# Design review: an antibody Fv against a cysteine rich repeat-containing protein

The starting antibody covers a surface that combines an apolar patch of methionine, proline and alanine with a pair of neighbouring lysines. This surface belongs to a cysteine rich repeat-containing protein from Gammaproteobacteria, of which the sequence below may be one domain. All structures and binding outcomes here come from computation, and none has been measured.

Target sequence: MQLAKTATKILCTSLLSFGLIACSGHDPVPESKCGEVVKHAQKVLGAMAPSAGELMSQCKAADDSARGCVMAATKKGALAQCL

Starting Fv: VH: EVKLEESGGGLVQPGGSMKLSCVASGINLPPSLVSWVRQSPEKGLEWVAEILKLRNWWATHYAASVKGRFTISRDDSKSSVYLQMNNLRPEDTGIYYCTTETFEDETWDYWGQGTSLTVSS VL: DIVLTQSPASLAVSLGQRATISCRASESLDDNVNDDLNWFQQRPGQPPKLLIYAADKQASGVPARFSGSGSGTDFSLNIHPMEEDDTAMYFCQQDDDWTVTFGGGTKLEIK

Computed backbone of the complex, before any changes:
Amino acid sequence: MQLAKTATKILCTSLLSFGLIACSGHDPVPESKCGEVVKHAQKVLGAMAPSAGELMSQCKAADDSARGCVMAATKKGALAQCL
Amino acid sequence: EVKLEESGGGLVQPGGSMKLSCVASGINLPPSLVSWVRQSPEKGLEWVAEILKLRNWWATHYAASVKGRFTISRDDSKSSVYLQMNNLRPEDTGIYYCTTETFEDETWDYWGQGTSLTVSS
Amino acid sequence: DIVLTQSPASLAVSLGQRATISCRASESLDDNVNDDLNWFQQRPGQPPKLLIYAADKQASGVPARFSGSGSGTDFSLNIHPMEEDDTAMYFCQQDDDWTVTFGGGTKLEIK
């Protein structure tokens, strides 16, 4: 499912439990999918991408929401704002 | 409201140097991606350079026509991006704009008013 | 490098009528990530202003009379109805993962 890419801050108010704010309009992505996240980040960042090792390290350190944000981003600036 | 303001242009002889500045205001955090674009009657709009802030470092990318002569840099404490231009050529003459994206799915949606550079003897 | 060829170079359109500006890319811009084709308006003495991004999406605050379409190598900007304030230069631009290029521009004016 393609996520909304407008400037609208979709802060999900229908919290699934106890106030988890993982719903900024992006599906969360688990650490086990960092291979896919890094490949996507390399595609979006192009010539500006850091090394694959650096991207993998950052991906593993990120939370599921940030990984989801990266996977939804199609522009360099938007991807950078996820981190 | 977001505003970008360029400065530092002027007249310079071929082989000379000039440093342009772009100051951003009206947002709570510095833009992640800032680009320089120039415009001349002969070549129209031409992308020059971009700088991207990722978590702990900067990435830069240059047009082939300026690589090795121009250096883009940023100072987030001053909300500023700079373009150091060395070994200038007449072909570098034009109006230089800084531009950025501040929305997730839009690109290059804010532009400064431009600063004029003339490279002539 | 991807070359963007705009046509026509100059266009005069009667008030209230439709203006159509074309942009052809030297390579397909189809990308599983995004259609990276944008349109800009530049009025005399002003910087460019984003009108359309991702081939067919209106930027914030852009009137509905501006619309974009196309994919692959062929893209169009439509302005309908034409208004006096639309007299300007119009540029297409692509931003792929390795290069950024602009079309040569189209001058649009009232007939």
């Amino acid at each position: 499912m393609q996520l909304a890419k407008t400037a609208t801050k979709i802060l999900c108010t229908s919290l699934l439990s106890f106030g988890l704010i993982a719903c900024s309009g992006h599906d969360p992505v688990p650490e086990s999918k960092c291979g896919e996240v890094v490949k996507h980040a390399q595609k979006v960042l192009g010539a500006m991408a850091p090394s694959a090792g650096e991207l993998m390290s950052q991906c593993k350190a990120a939370d599921d929401s940030a990984r989801g944000c990266v996977m939804a981003a199609t522009k360099k600036g938007a991807l950078a704002q996820c981190l | 409201e977001v505003k970008l303001e360029e400065s530092g242009g002027g007249l310079v002889q071929p082989g000379g140097s000039m440093k342009l500045s772009c100051v951003a205001s009206g947002i709570n955090l510095p833009p992640s991606l800032v680009s320089w674009v120039r415009q001349s009657p002969e070549k129209g709009l031409e992308w020059v350079a971009e700088i991207l802030k990722l978590r702990n470092w900067w990435a830069t990318h240059y047009a082939a026509s300026v690589k090795g002569r121009f250096t883009i840099s940023r100072d987030d404490s001053k909300s500023s991006v700079y373009l150091q231009m060395n070994n200038l050529r007449p072909e570098d003459t034009g109006i230089y704009y800084c531009t950025t994206e501040t929305f997730e799915d839009e690109t290059w949606d804010y532009w400064g008013q431009g600063t004029s550079l003339t490279v002539s003897s | 490098d991807i070359v963007l060829t705009q046509s026509p170079a100059s266009l005069a359109v009667s008030l209230g009528q439709r203006a159509t500006i074309s942009c052809r890319a030297s390579e397909s811009l189809d990308d599983n990530v995004n259609d990276d084709l944008n349109w800009f308006q530049q009025r005399p003495g002003q910087p460019p202003k984003l009108l359309i991004y991702a081939a067919d999406k209106q930027a914030s605050g852009v009137p509905a009379r501006f619309s974009g379409s196309g994919s692959g190598t062929d893209f169009s900007l439509n302005i309908h109805p034409m208004e006096e304030d639309d007299t300007a230069m119009y540029f297409c631009q692509q931003d792929d993962d390795w290069t950024v290029t602009f079309g040569g521009g189209t001058k649009l004016e009232i007939k």

Binder residues carry the prefix H: (heavy chain) or L: (light chain), and target residues have no prefix. Numbering is sequential along each chain. Each trial is compared with the parent, the best design up to that point.

At the start, CDR-H2 lies across Met48, Pro50 and Ala80. H:Glu50 and L:Asp95 form salt bridges with Lys76, L:Asp36 forms one with Lys75, and L:Asp97 shares a backbone hydrogen bond with Ala47.

## The heavy-chain loops around Met48

Trial 1, H:Leu52Trp + H:Phe103Trp, is expected to be a much weaker binder. In the parent, H:Leu52 of CDR-H2 rests against Met48, Lys76 and Ala80, while H:Phe103 of CDR-H3 has no consistent partner. The variant cannot be placed on the target with confidence. An indole may be too bulky for the space at H:52, although either tryptophan could be responsible.

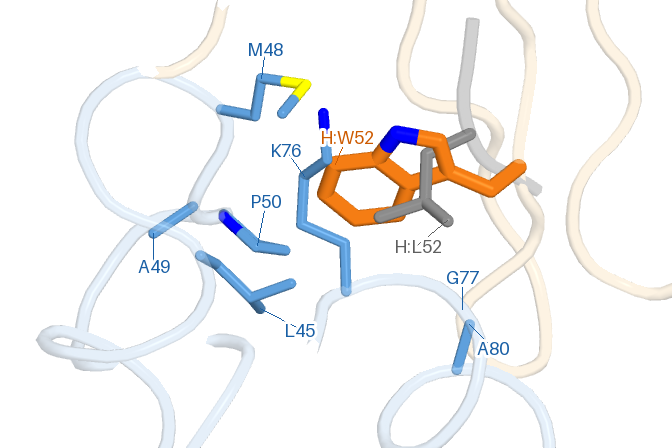
H:Leu52Trp near Met48, Lys76 and Ala80, with the old side chain in gray, the new one in orange and target residues in blue, as in the other close-ups. Here and below, any dashes link polar atoms that lie close in one sampled model; the description keeps to bonds found in a majority of the models.

In trial 2, H:Leu33Gly + H:Leu54Ile is expected to hurt. H:Leu33 of CDR-H1 only grazes Lys76 and Gly77 in the parent, and H:Leu54 of CDR-H2 lies on Pro50 and Ala80. No reliable pose emerges for the variant. Glycine removes a side chain and may loosen its loop, while isoleucine moves a branch closer to the backbone. This trial cannot separate the two effects.

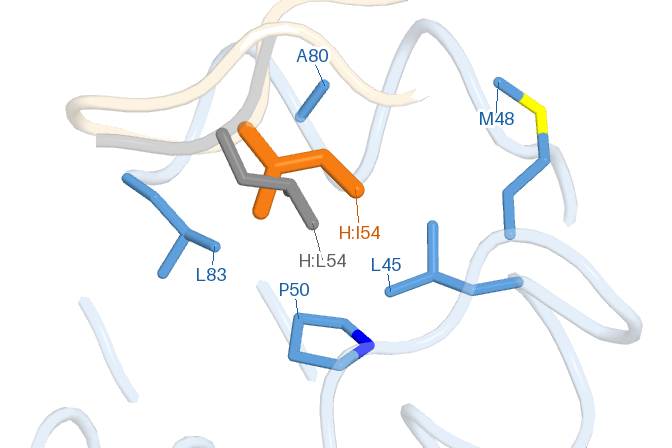
H:Leu54Ile with Leu45, Met48, Pro50, Ala80 and Leu83.

Trial 3, H:Leu52Phe + L:Asp36Gln, is expected to bind about as well as the parent. The phenyl ring keeps the leucine's partners and adds Leu45. In CDR-L1, the neutral L:Gln36 still touches Lys75 but gives up the salt bridge, and L:Asp95 now pairs with that lysine. H:Leu33 also settles against Lys76, and H:Arg55 against Leu83. Gains and losses may cancel, but phenylalanine does appear to fit at H:52.

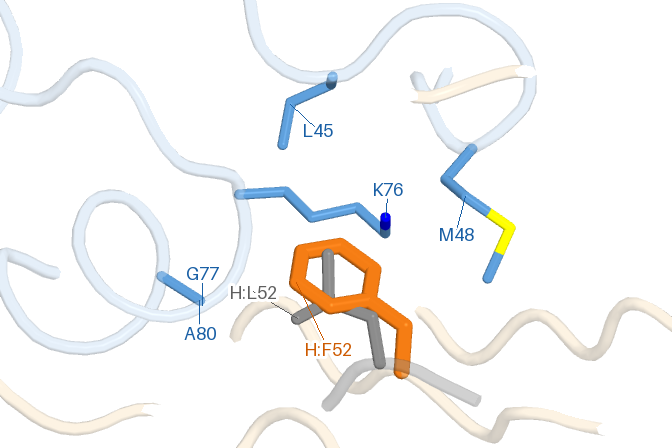
H:Leu52Phe with Leu45, Met48, Lys76, Gly77 and Ala80.

Little change is expected from trial 4, H:Ile51Phe + H:Phe103Tyr. H:51 loses a faint contact with Met48, H:Tyr103 gains a hydrogen bond to Gln81 involving the backbone, and H:Leu33 moves against Gly77. A new hydrogen bond may be worth little when its partners could otherwise bond to water.

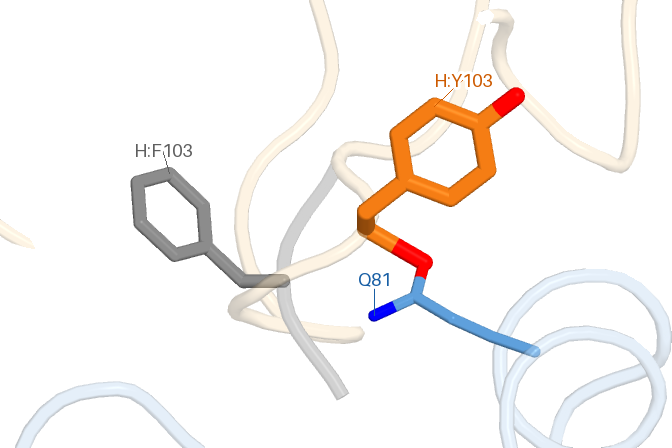
H:Phe103Tyr beside Gln81, with the old binder superposed on the new pose.

## CDR-H2 and the neighbouring loops

Trial 5, H:Arg55Gln + L:Asp31Glu, is expected to neither help nor hurt. H:Arg55 of CDR-H2 brushes Gln58 and Leu83, and the glutamine retains only the light touch on Gln58. L:31 of CDR-L1 loses its marginal contact with Lys43. Both exchanges keep a polar side chain where little seems to be at stake.

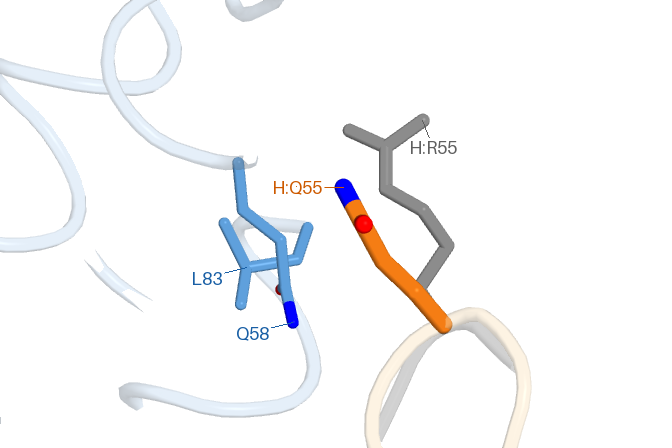
H:Arg55Gln with Gln58 and Leu83.

With H:Leu52Gly + H:Glu101Asp, trial 6 is expected to be a far weaker binder. Glycine removes the side chain that meets Met48, Lys76 and Ala80, and aspartate shortens the CDR-H3 residue that lies against Gly77. The pose becomes uncertain. A cavity at H:52 is a plausible cause, though the second substitution may contribute.

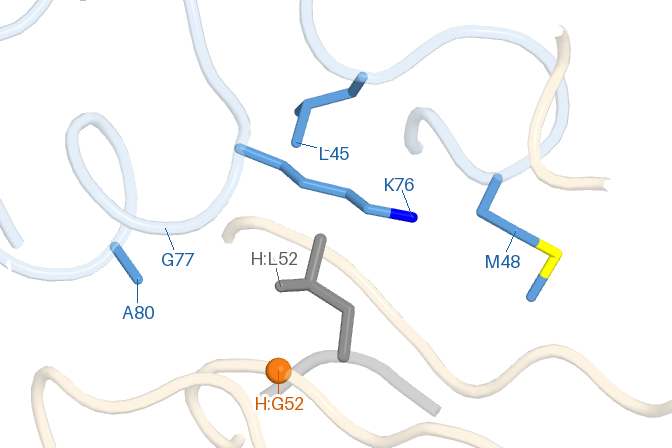
H:Leu52Gly with Leu45, Met48, Lys76, Gly77 and Ala80.

H:Asp105Val, alone in trial 7, leaves expected binding essentially unchanged. Neither side chain makes lasting contact with the target, which probably explains why this CDR-H3 position can trade a charge for an apolar group.

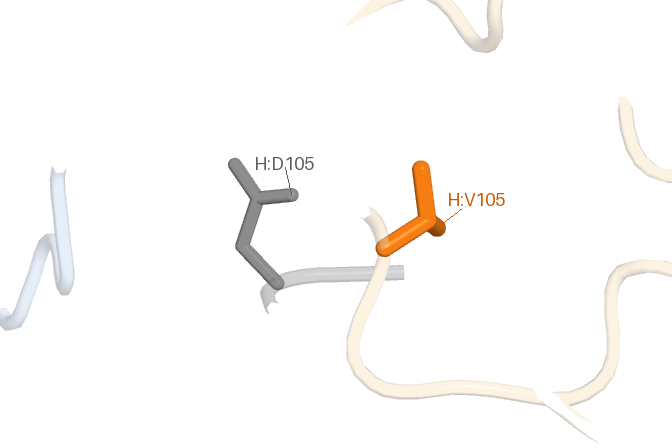
H:Asp105Val, with the old binder superposed on the new pose and no target residue near enough to draw.

Trial 8, H:Trp57Leu + H:Asp105Glu, is expected to be a stronger binder and becomes the parent. H:Trp57 of CDR-H2 lay on Pro50, whereas the leucine only skims Glu54, and H:105 remains away from the target. The contacts do not explain the gain. A smaller side chain might let CDR-H2 settle more easily, but neither substitution is tested alone.

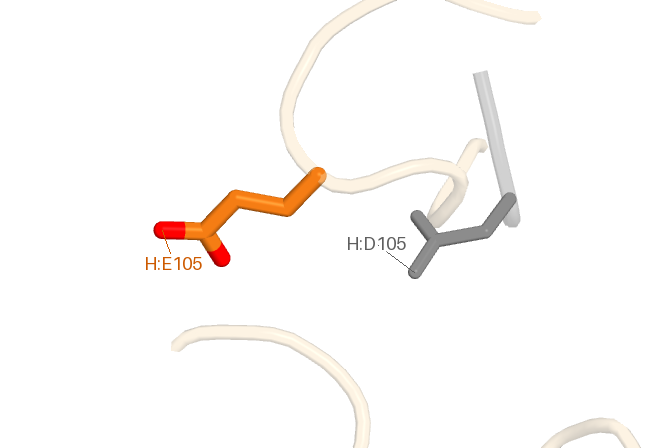
H:Asp105Glu, with the old binder superposed on the new pose and no target residue within drawing range.

H:Lys53Gly + H:Ala59Gly is expected to hurt badly in trial 9. In the parent, H:Lys53 makes only glancing contact with Ala80, and the methyl group of H:Ala59 sits on Met48. The variant has no dependable pose. Besides removing that methyl group, the glycines may make CDR-H2 too flexible to hold its binding shape.

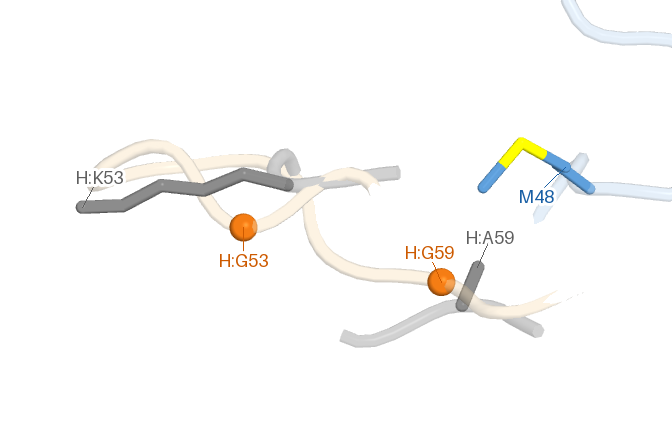
H:Ala59Gly and H:Lys53Gly, shown with Met48.

Trial 10, H:Leu52Asn + L:Asn32Thr, is expected to bind much more weakly. L:Asn32 of CDR-L1 hardly reaches Lys43 in the parent, while H:Leu52 is well engaged with Met48, Lys76 and Ala80. No convincing complex is predicted. Asparagine is close to leucine in size, so the likelier problem is burying a polar amide against apolar atoms, although L:Thr32 cannot be ruled out.

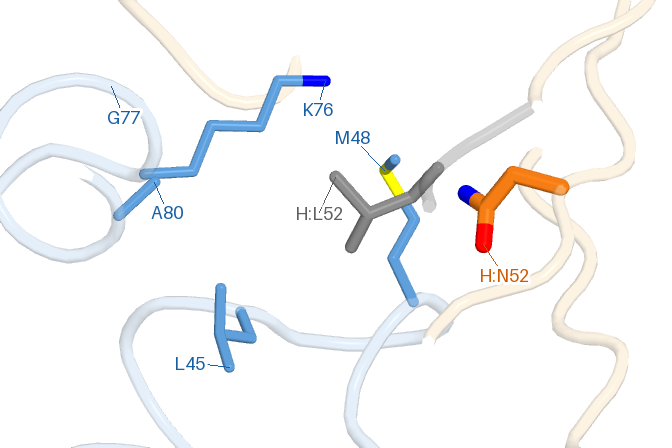
H:Leu52Asn with Leu45, Met48, Lys76, Gly77 and Ala80.

In trial 11, H:Arg55Phe + L:Val33Ile is expected to help, and both substitutions are carried forward. H:Arg55 lies against Leu83 in the current parent, but the phenylalanine reaches a different, largely apolar patch formed by Gln58, Cys59, Ala62, Ala66 and Val70. In CDR-L1, L:Ile33 gives up the valine's contacts with His40, Lys43, Val44 and Thr74.

The pose shifts as well. H:Pro31 meets Gln81, H:Leu52 gains Leu45 and H:Leu57 rests on Glu54, while H:Ser32 leaves Gly77 and H:Leu54 draws away from Leu45 and Pro50. Burial of the ring is a reasonable explanation for the gain, and would fit the lack of benefit from polar glutamine at H:55, but it is not isolated from the light-chain substitution.

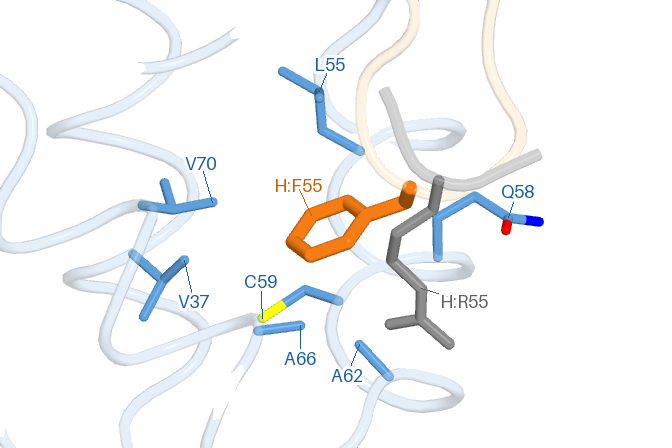
H:Arg55Phe with Val37, Leu55, Gln58, Cys59, Ala62, Ala66 and Val70, the old binder superposed on the new pose.

A much weaker binder is expected from trial 12, H:Leu52Val + L:Asp97Glu. Valine keeps Met48 and Ala80 but no longer reaches Leu45 or Lys76. In CDR-L3, L:Glu97 preserves the backbone hydrogen bond to Ala47 and adds contact with Gly46. The pose moves, bringing H:Phe55 against Leu83. Since the lost contacts belong to H:52, valine is probably too short, though the glutamate may share the blame.

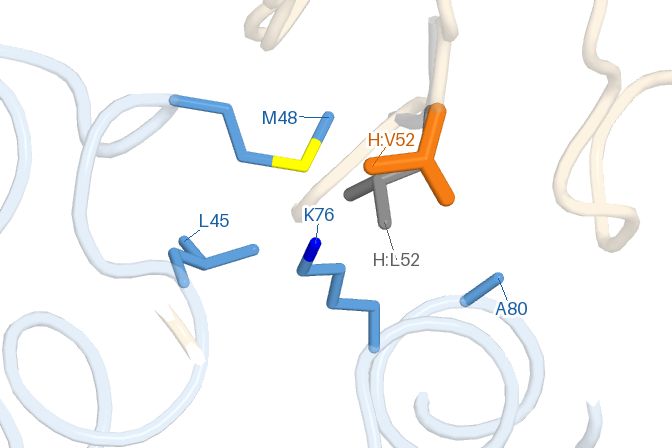
H:Leu52Val with Leu45, Met48, Lys76 and Ala80.

## The CDR-L1 edge

Trial 13 makes the single substitution L:Asn32Glu, which is expected to hurt. The asparagine has no stable contact in this parent, and the glutamate merely brushes Thr74, without forming a salt bridge. The pose shifts so that H:Phe55 trades Cys59 and Val70 for Leu83, H:Pro31 leaves Gln81, and H:Leu54 regains Leu45 and Pro50. The cost may therefore be indirect, with a peripheral change unseating the heavy chain's ring.

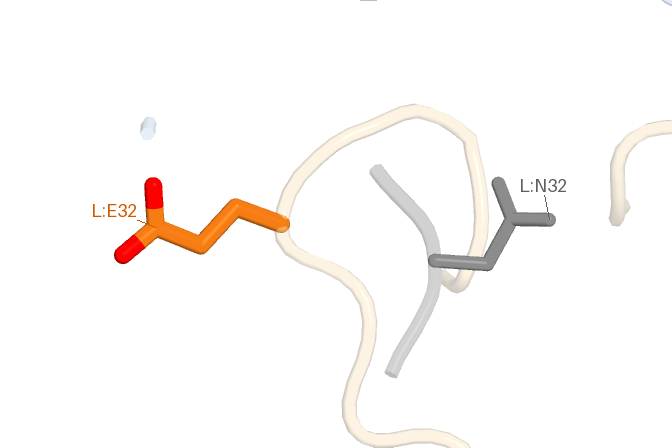
L:Asn32Glu, with the old binder superposed on the new pose and no target residue close enough to show.

For trial 14, L:Asn34Phe + L:Asp36Glu, the expectation is a weaker binder. L:Asn34 scarcely touches Lys75, whereas the phenylalanine lies against Lys43, Val44 and Thr74. L:Glu36 keeps the salt bridge to Lys75. These contacts do not account for the loss, which might reflect strain in a loop accommodating larger side chains.

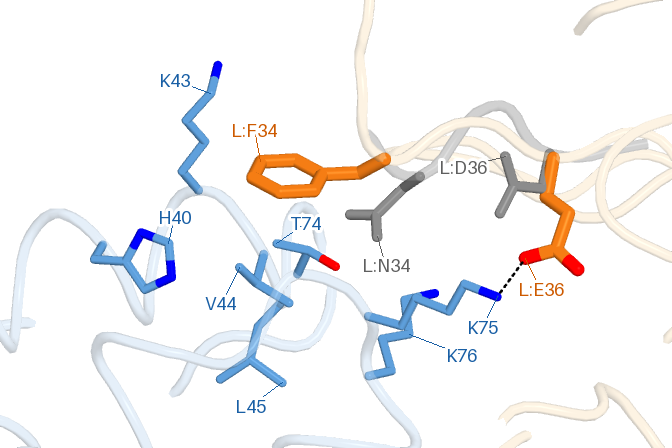
L:Asn34Phe and L:Asp36Glu with His40, Lys43, Val44, Leu45, Thr74, Lys75 and Lys76.

## The pocket beside Leu45

Trial 15, H:Leu54Ile alone, is expected to be a much stronger binder and becomes the parent. The leucine sits loosely among Ala41, Leu45, Leu55, Val70 and Leu79. Isoleucine fits closely against Leu45, Pro50, Leu55 and Leu79, and neighbouring H:Phe55 gains Arg67. The two side chains are isomers, so shape is the likely reason. The same substitution was part of the predicted loss in trial 2, which suggests either that H:Leu33Gly did the damage there or that isoleucine needs the surroundings established since.

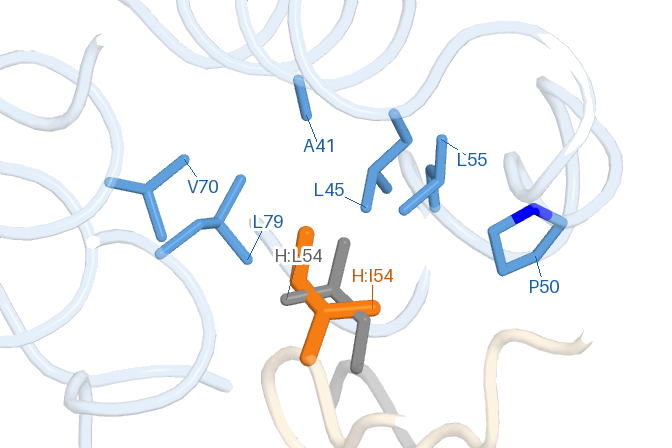
H:Leu54Ile with Ala41, Leu45, Pro50, Leu55, Val70 and Leu79.

## The resulting design

The best design overall comes from trial 15 and carries H:Leu54Ile + H:Arg55Phe + H:Trp57Leu + H:Asp105Glu + L:Val33Ile. It is expected to be a far stronger binder than the starting Fv, and its interface is modelled with confidence.

Final Fv: VH: EVKLEESGGGLVQPGGSMKLSCVASGINLPPSLVSWVRQSPEKGLEWVAEILKIFNLWATHYAASVKGRFTISRDDSKSSVYLQMNNLRPEDTGIYYCTTETFEEETWDYWGQGTSLTVSS VL: DIVLTQSPASLAVSLGQRATISCRASESLDDNINDDLNWFQQRPGQPPKLLIYAADKQASGVPARFSGSGSGTDFSLNIHPMEEDDTAMYFCQQDDDWTVTFGGGTKLEIK

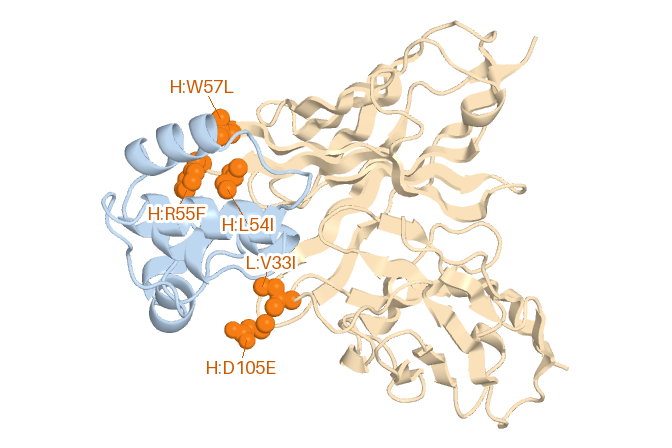
The whole final complex, with the target in pale blue, the binder in pale orange and side chains that differ from the start as orange spheres.

## What this target wants from a binder

The predictions favor a well-fitted, hydrophobic CDR-H2. The clearest evidence supports isoleucine at H:54, in the pocket lined by Leu45, Pro50, Leu55 and Leu79. Paired substitutions support phenylalanine at H:55, facing Cys59, Ala66 and Val70, and leucine at H:57, which ends up along Pro50, Glu54, Leu55 and Gln58. H:52 appears to need leucine or phenylalanine against Met48, since variants carrying glycine, valine, asparagine or tryptophan there are all expected to bind much more weakly, though each has a second substitution.

Around this core, the modelled interface keeps H:Leu33 and H:Ala59 on Met48, H:Phe103 against Lys75, Gly77 and Ala78, and the L:Asp97 backbone bonded to Ala47. Acidic side chains meet the lysines, with H:Glu50 and L:Asp95 on Lys76 and L:Asp36 on Lys75, although that last bridge may be replaceable. H:105 tolerates varied chemistry.

The predictions argue against new glycines in CDR-H1 and CDR-H2, glutamate at L:32, and enlarging L:34 and L:36 together. They also favor checking whether H:Phe55 stays seated after any change at the edge of the interface.